# A minibinder for an Hsp90 ATPase activator homologue

The target is an Activator of Hsp90 ATPase homologue 1/2-like C-terminal domain-containing protein from Actinomycetota.

Target sequence: MSTTAVEAIRKTVLVDFTPAEAFDLFTARIASWWPVRTHSYGGDDVTSVVLEPRVGGRLYEVTDKGEQDWGSVLAWEPPHRLLLDWQIGEACGTEVEVTFEPEGPGARVVLEHRGFGESDPRERYAGGWDVVLAPFVESASKKD

Starting minibinder: SEDDVYVIRGIDREEYEKYAYWFKLMFLEQRFYNENVDSVEELERFLERLDRLEREAEEFGEDELAEEVRELREEAEERLRELESR

Folding the sequences together gives this model.
Amino acid sequence: MSTTAVEAIRKTVLVDFTPAEAFDLFTARIASWWPVRTHSYGGDDVTSVVLEPRVGGRLYEVTDKGEQDWGSVLAWEPPHRLLLDWQIGEACGTEVEVTFEPEGPGARVVLEHRGFGESDPRERYAGGWDVVLAPFVESASKKD
Amino acid sequence: SEDDVYVIRGIDREEYEKYAYWFKLMFLEQRFYNENVDSVEELERFLERLDRLEREAEEFGEDELAEEVRELREEAEERLRELESR
Repeated sequence: MSTTAVEAIRKTVLVDFTPAEAFDLFTARIASWWPVRTHSYGGDDVTSVVLEPRVGGRLYEVTDKGEQDWGSVLAWEPPHRLLLDWQIGEACGTEVEVTFEPEGPGARVVLEHRGFGESDPRERYAGGWDVVLAPFVESASKKD
Repeated sequence: SEDDVYVIRGIDREEYEKYAYWFKLMFLEQRFYNENVDSVEELERFLERLDRLEREAEEFGEDELAEEVRELREEAEERLRELESR
């Protein structure tokens, strides 16, 4: 029997931006860094990514053919916490939580994706979050 | 969890591409199984996206991904044939 709950994906990164700056980058400026070529339905056709800044807001991509939802906002607690209902993947009910806490002059950002069922190909998705977080960290760097 | 802190900086470019393409398949599967991809025009467009991903997977040498994409193509082609036969 192997029907136990699947462990959450948890990624921690350290950035030069403060919690408020990192939260703004992750949300209001998501289109400036999100790797749309591979992490979207539309790929090269995507013209924008939008995260609406409120509970019940949408996270979605835009092409000239329309919109494709990725999820919705379950919690909006700037500058420290974002919780998303993540609609991409197998089962409804997965959640992505992103927290932003002070770490020295910058921030510790933790992304946790949870709620996977046993049939979800979790390991394939865990690497995909690394692809997402790489450009985020690069964009959240203060280059002196 | 400490290992996760290193992944962003230490990930090999080749591994980066592998994970990115697998994530792309997840978006296509969500669209196919949970959205309205049920017209001839939409299925043809969907098949073009699968063709592109299959080509990328083959160029990258990711045989397992290419096989998964081919399986999804077979399902999409069957749905297209069903729509066309009415």

The binder's helix 2 lies across the target's R37–D45 loop, its loop around I88 and a helical stretch from R124 to V137. The binder's helix 3 meets charged residues at the rim. All structures and outcomes here are computed, and none has been tested experimentally.

Each variant is made from, and compared with, the best design so far. Mutations are always in the binder, and target residues are marked as such.

## Helix 2 and the surface beneath it

Problem: What does F23Y do?

Solution: It causes a large predicted loss, with no reliable pose. F23 packs against target H39, W86, Y125 and G128, a pocket that may lack room or a hydrogen-bond partner for the added hydroxyl.

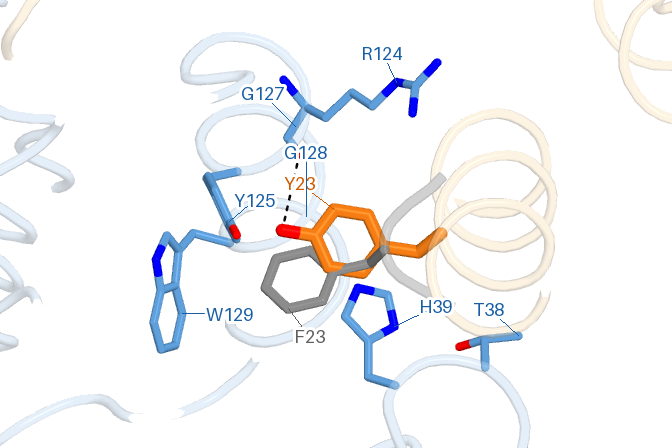
F23Y near target H39, Y125 and G128, with the old side chain gray, the new one orange and target residues blue. In every panel, a dashed line is a polar contact in that particular model; a bond that most other predictions lack is treated as absent in the text.

Problem: How does K18R fare?

Solution: Predicted binding is reduced. Neither side chain holds a steady target contact, but Y16's backbone hydrogen bond to target V131 and A20's packing there disappear. The effect seems indirect.

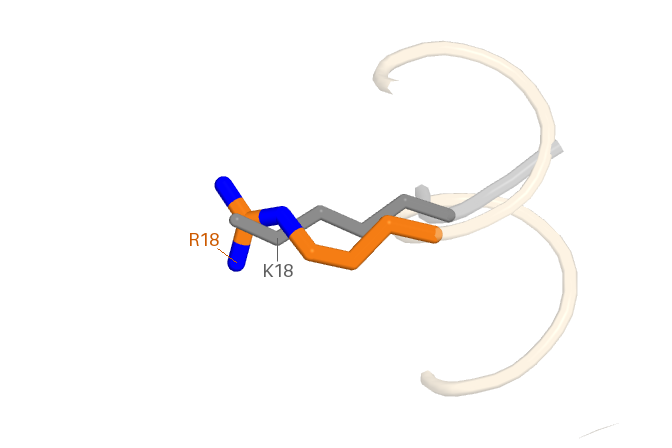
K18R, with no target residue close enough to draw.

Problem: What follows from F23L, F27L, N34H and E68Q together?

Solution: The predicted loss is large, and the pose becomes uncertain. F23 loses its ring, as does F27, which lies against target H39, S40, Y41, W70 and I88. N34 and E68 only graze the target, so the smaller leucines are the likelier cause, though neither is tested alone.

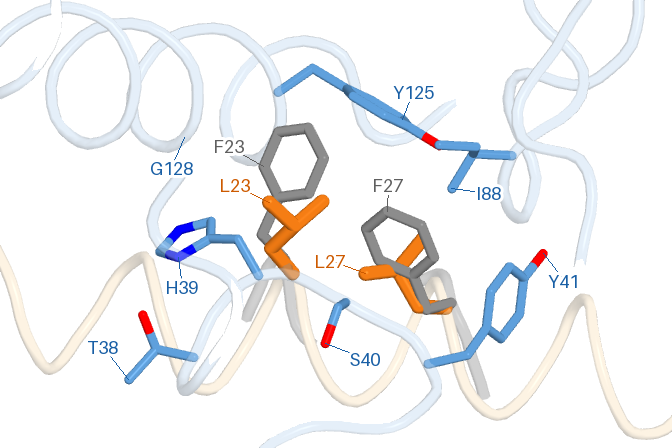
F27L and F23L near target H39, Y41, I88 and Y125.

Problem: What is the effect of Q30L?

Solution: Predicted binding is greatly reduced, with no dependable placement. Q30 packs against target I88 and hydrogen-bonds to the backbone of target Q87. Leucine cannot make that bond, which this pose may need.

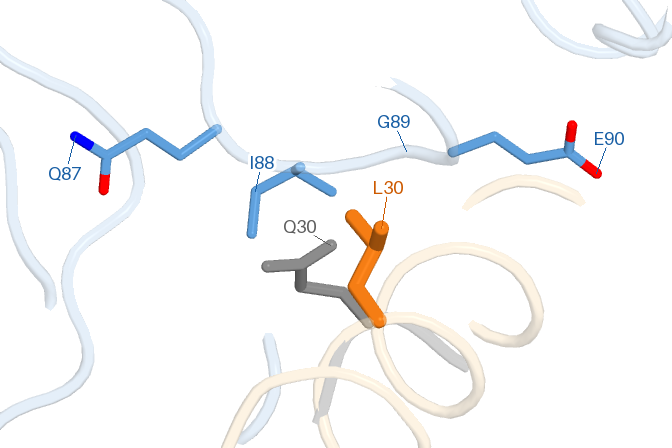
Q30L laid onto the earlier design's pose, near target Q87, I88 and G89.

Problem: How do I8L, Y16M, K24M and F27M fare together?

Solution: They give a predicted gain and are carried forward. The pose shifts. Position 8 trades target L133, A134 and V137 for V13, keeping D130. Positions 16 and 24 give up their hydrogen bonds to the target backbone: M16 packs against target D130, V131 and A134, and M24 against target T38. M27 keeps target S40, Y41 and I88 but leaves H39 and W70.

Elsewhere, F23 exchanges target W86 for R124, M26 reaches target P121, and L28 leaves target Y41. Q30 loses its bond to target Q87 and meets G89. Flexible, nonpolar methionines may let the helix settle differently, but no single mutation can take the credit.

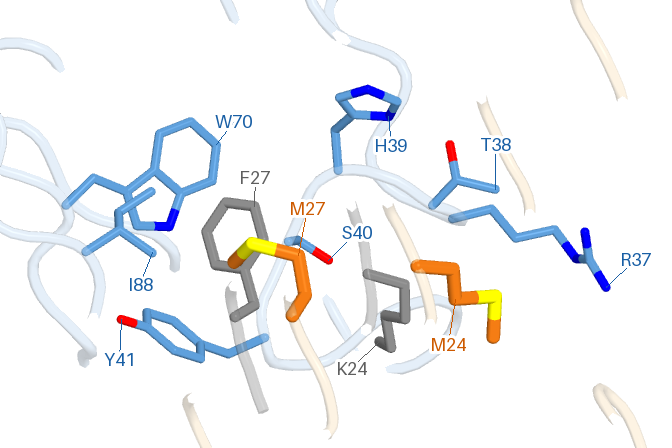
F27M and K24M near target T38, S40, Y41 and I88.

Problem: What happens with M16Y, Y21W, M24K and R49A?

Solution: A large predicted loss follows, without a trustworthy pose. The mutations at 16 and 24 restore starting residues, which may not suit the shifted helix. Y21W adds bulk near target R37, and R49A removes a hydrogen bond to the backbone of target Y41. Their effects cannot be separated.

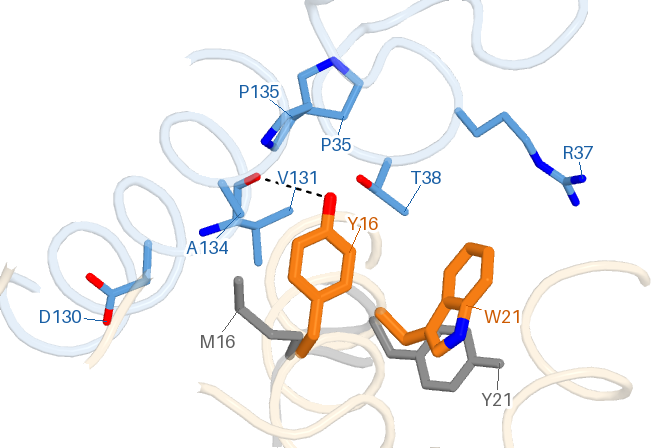
M16Y and Y21W near target R37, D130 and V131.

Problem: What comes of V5I, Y19P, M24D and M27H?

Solution: Predicted binding falls sharply, and no clear pose emerges. V5 touches target T12, and Y19 touches target G127. Proline could disrupt helix 2, while aspartate and histidine bring polar groups to where the methionines pack against target T38, Y41 and I88. Any of these could contribute.

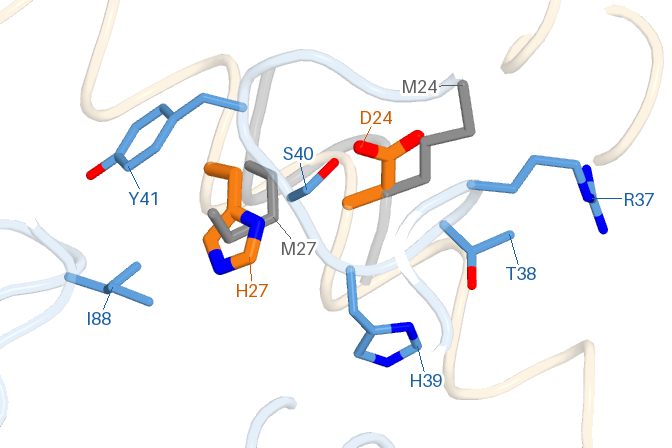
M27H and M24D near target T38, Y41 and I88.

Problem: What does Y19N do?

Solution: Predicted binding is improved, and the mutation is kept. Both side chains pack against target G127, so the contacts do not explain the gain. A compact residue may simply sit more easily over glycine.

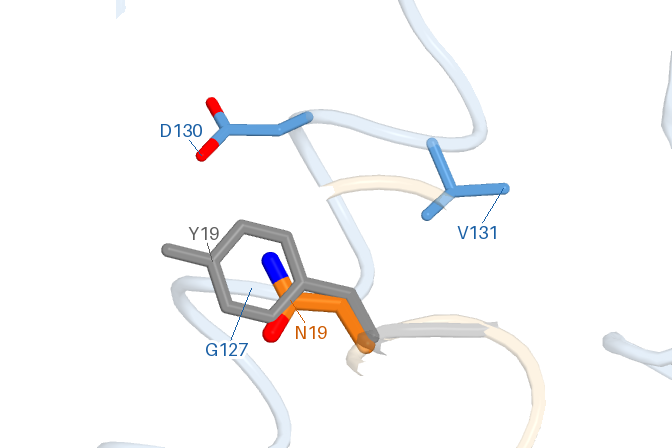
Y19N near target G127, D130 and V131.

## Helix 2 and the charged rim

Problem: How do A20N, F23V, R45Q and E56H fare?

Solution: The result is a large predicted loss, with the binder's position unresolved. Asparagine may crowd A20's place against target T38 and V131, and valine probably underfills the F23 pocket. The other mutations remove the charges that pair R45 with target D45 and E56 with target R37. Their separate costs are unknown.

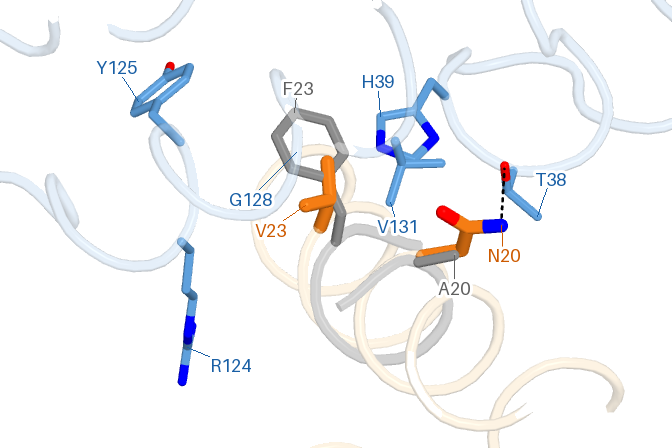
F23V and A20N near target T38, H39, Y125 and V131.

Problem: What is the effect of R52H?

Solution: Predicted binding is essentially unchanged, and R52 stays. Arginine forms a salt bridge with target D44 but sits near the like charge of target R37. Histidine only brushes R37, E56's bridge to that residue disappears, and V7 gains contact with target V13. Lost attraction and relieved repulsion may cancel.

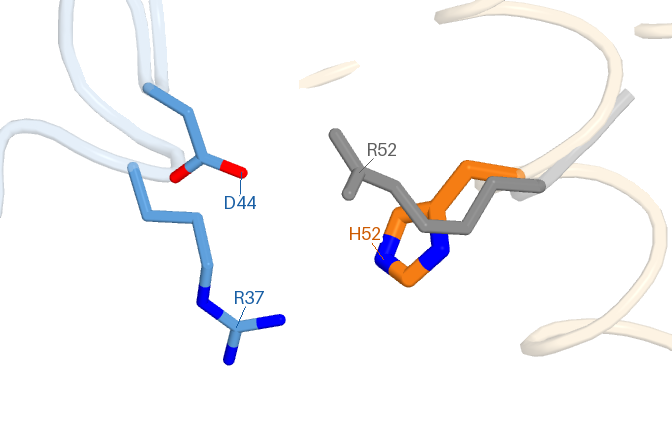
R52H near target R37 and D44.

Problem: What follows from A20L, F23L, M24E and R49M?

Solution: Predicted binding is greatly reduced, leaving no credible pose. The variant enlarges A20, removes the F23 ring, puts a charge beside target T38 and gives up R49's bond to the target Y41 backbone. Every variant replacing F23 fares badly, but this one cannot isolate the cause.

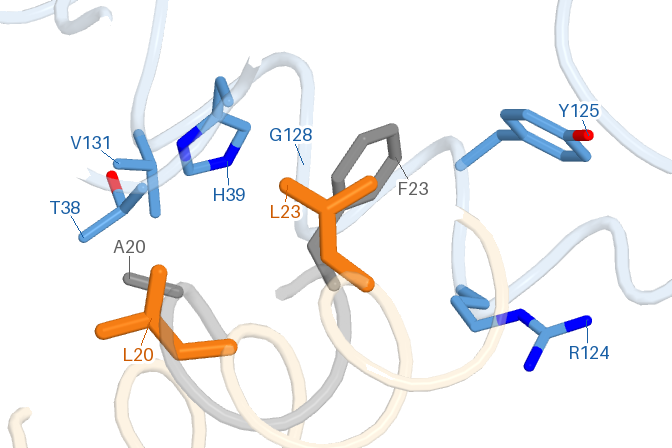
F23L and A20L near target T38, H39, Y125 and V131.

Problem: What do D4E, I11V, W22Y and Q30R do together?

Solution: They bring a predicted loss. Positions 4 and 11 have little or no target contact either way. W22 packs against target R124, which the smaller tyrosine hardly reaches. R30 keeps the backbone hydrogen bond that Q30 now makes to target G89 and adds packing with target Y41, while E68 gains a salt bridge to target R124. The lost tryptophan packing may outweigh these additions.

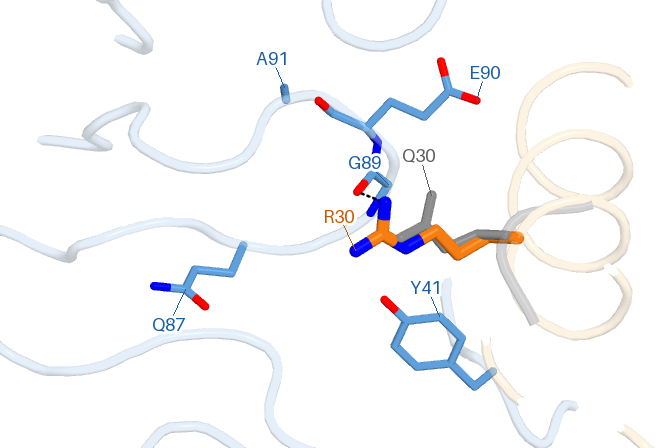
Q30R near target Y41 and G89.

## The end of helix 2 and the edges of the site

Problem: How does Q30L fare in the present design?

Solution: This time it yields a predicted gain and is carried forward. L30 packs against target G89 without glutamine's hydrogen bond, and M24 gains contact with target R37. Earlier, Q30L removed a bond to target Q87. The shifted pose already does without that bond, which may be why leucine now suits.

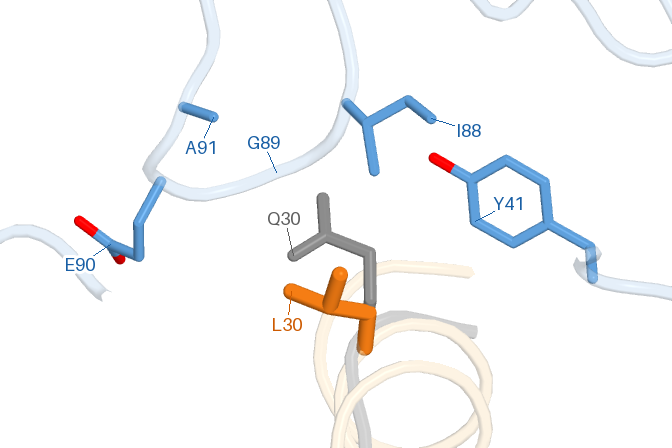
Q30L near target I88, G89 and E90.

Problem: What happens with N34L?

Solution: The predicted loss is large, and the binder cannot be placed with confidence. N34 has no steady target contact, so the interface offers no explanation. Asparagine may help shape the end of helix 2.

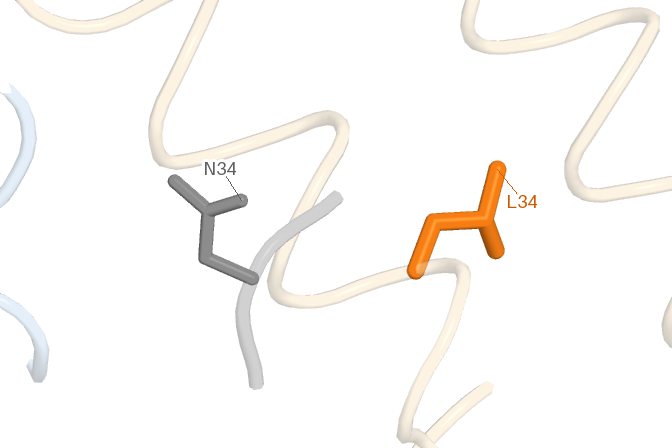
N34L laid onto the earlier design's pose, with no target residue close enough to draw.

Problem: What does V37I do?

Solution: Predicted binding stays about level, so V37 remains. Neither side chain at this loop position steadily touches the target. R31 loses its hydrogen bond to the target Y41 backbone at no apparent cost.

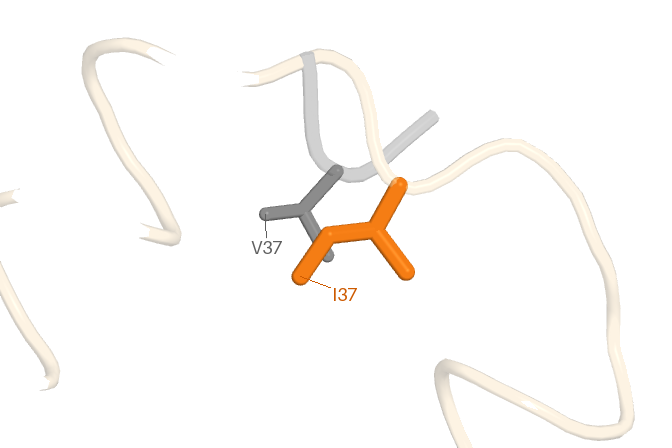
V37I, with no target residue close enough to draw.

Problem: What comes of E41D?

Solution: There is little predicted change, and E41 is retained. The shorter aspartate loses the salt bridge to target K65, suggesting that this pair contributes little.

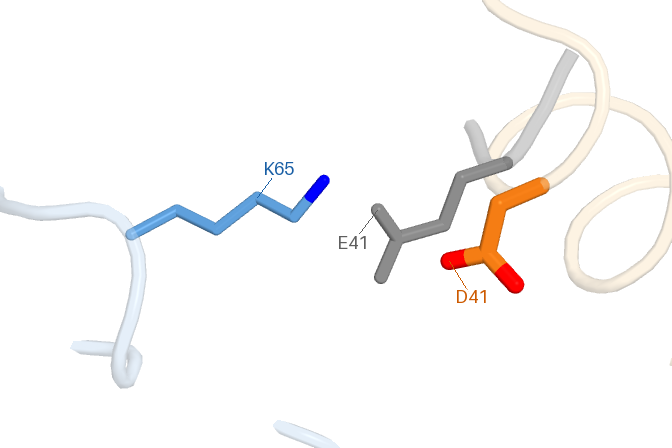
E41D near target K65.

Problem: How does M16L fare?

Solution: Predicted binding is about the same, and M16 stays. Both residues pack against target D130 and V131, while V7 picks up target V13. Either nonpolar side chain seems adequate here.

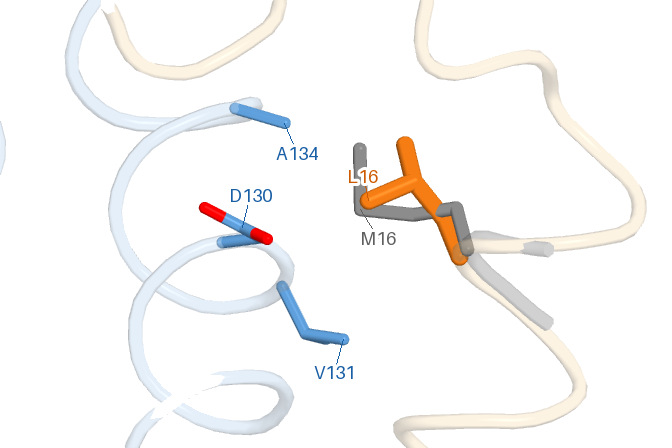
M16L near target D130, V131 and A134.

## The whole interface

The best design overall carries I8L, Y16M, Y19N, K24M, F27M and Q30L. Its predicted binding is greatly improved over the start, and its modelled interface is confident.

Final sequence: SEDDVYVLRGIDREEMEKNAYWFMLMMLELRFYNENVDSVEELERFLERLDRLEREAEEFGEDELAEEVRELREEAEERLRELESR

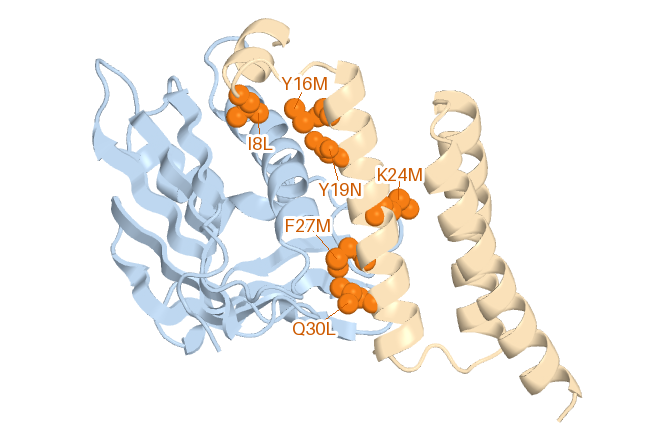
The final complex, with the target pale blue, the binder pale orange and side chains that differ from the start as orange spheres.

The predictions favor a largely nonpolar face on the binder's helix 2, centered on phenylalanine at 23 against target H39, R124, Y125 and G128. Methionines at 24 and 27 cover the target's R37–Y41 stretch and I88, a choice supported only as part of a group. Methionine or leucine suits position 16 against target V131, and asparagine is preferred to tyrosine at 19 over target G127. Leucine at 30 suits target G89, but only in the shifted pose.

A20 against target T38 and V131, W22 against target R124, and R49 at the target Y41 backbone look worth keeping, although each is changed only alongside other mutations. At the rim, the salt bridges from E41 and R52 appear dispensable when lost in separate variants.

The predictions argue against replacing F23, even with tyrosine, and more tentatively against proline in helix 2 or an acidic residue at 24. They also disfavor K18R and N34L, so a position without steady target contact is not necessarily free to change.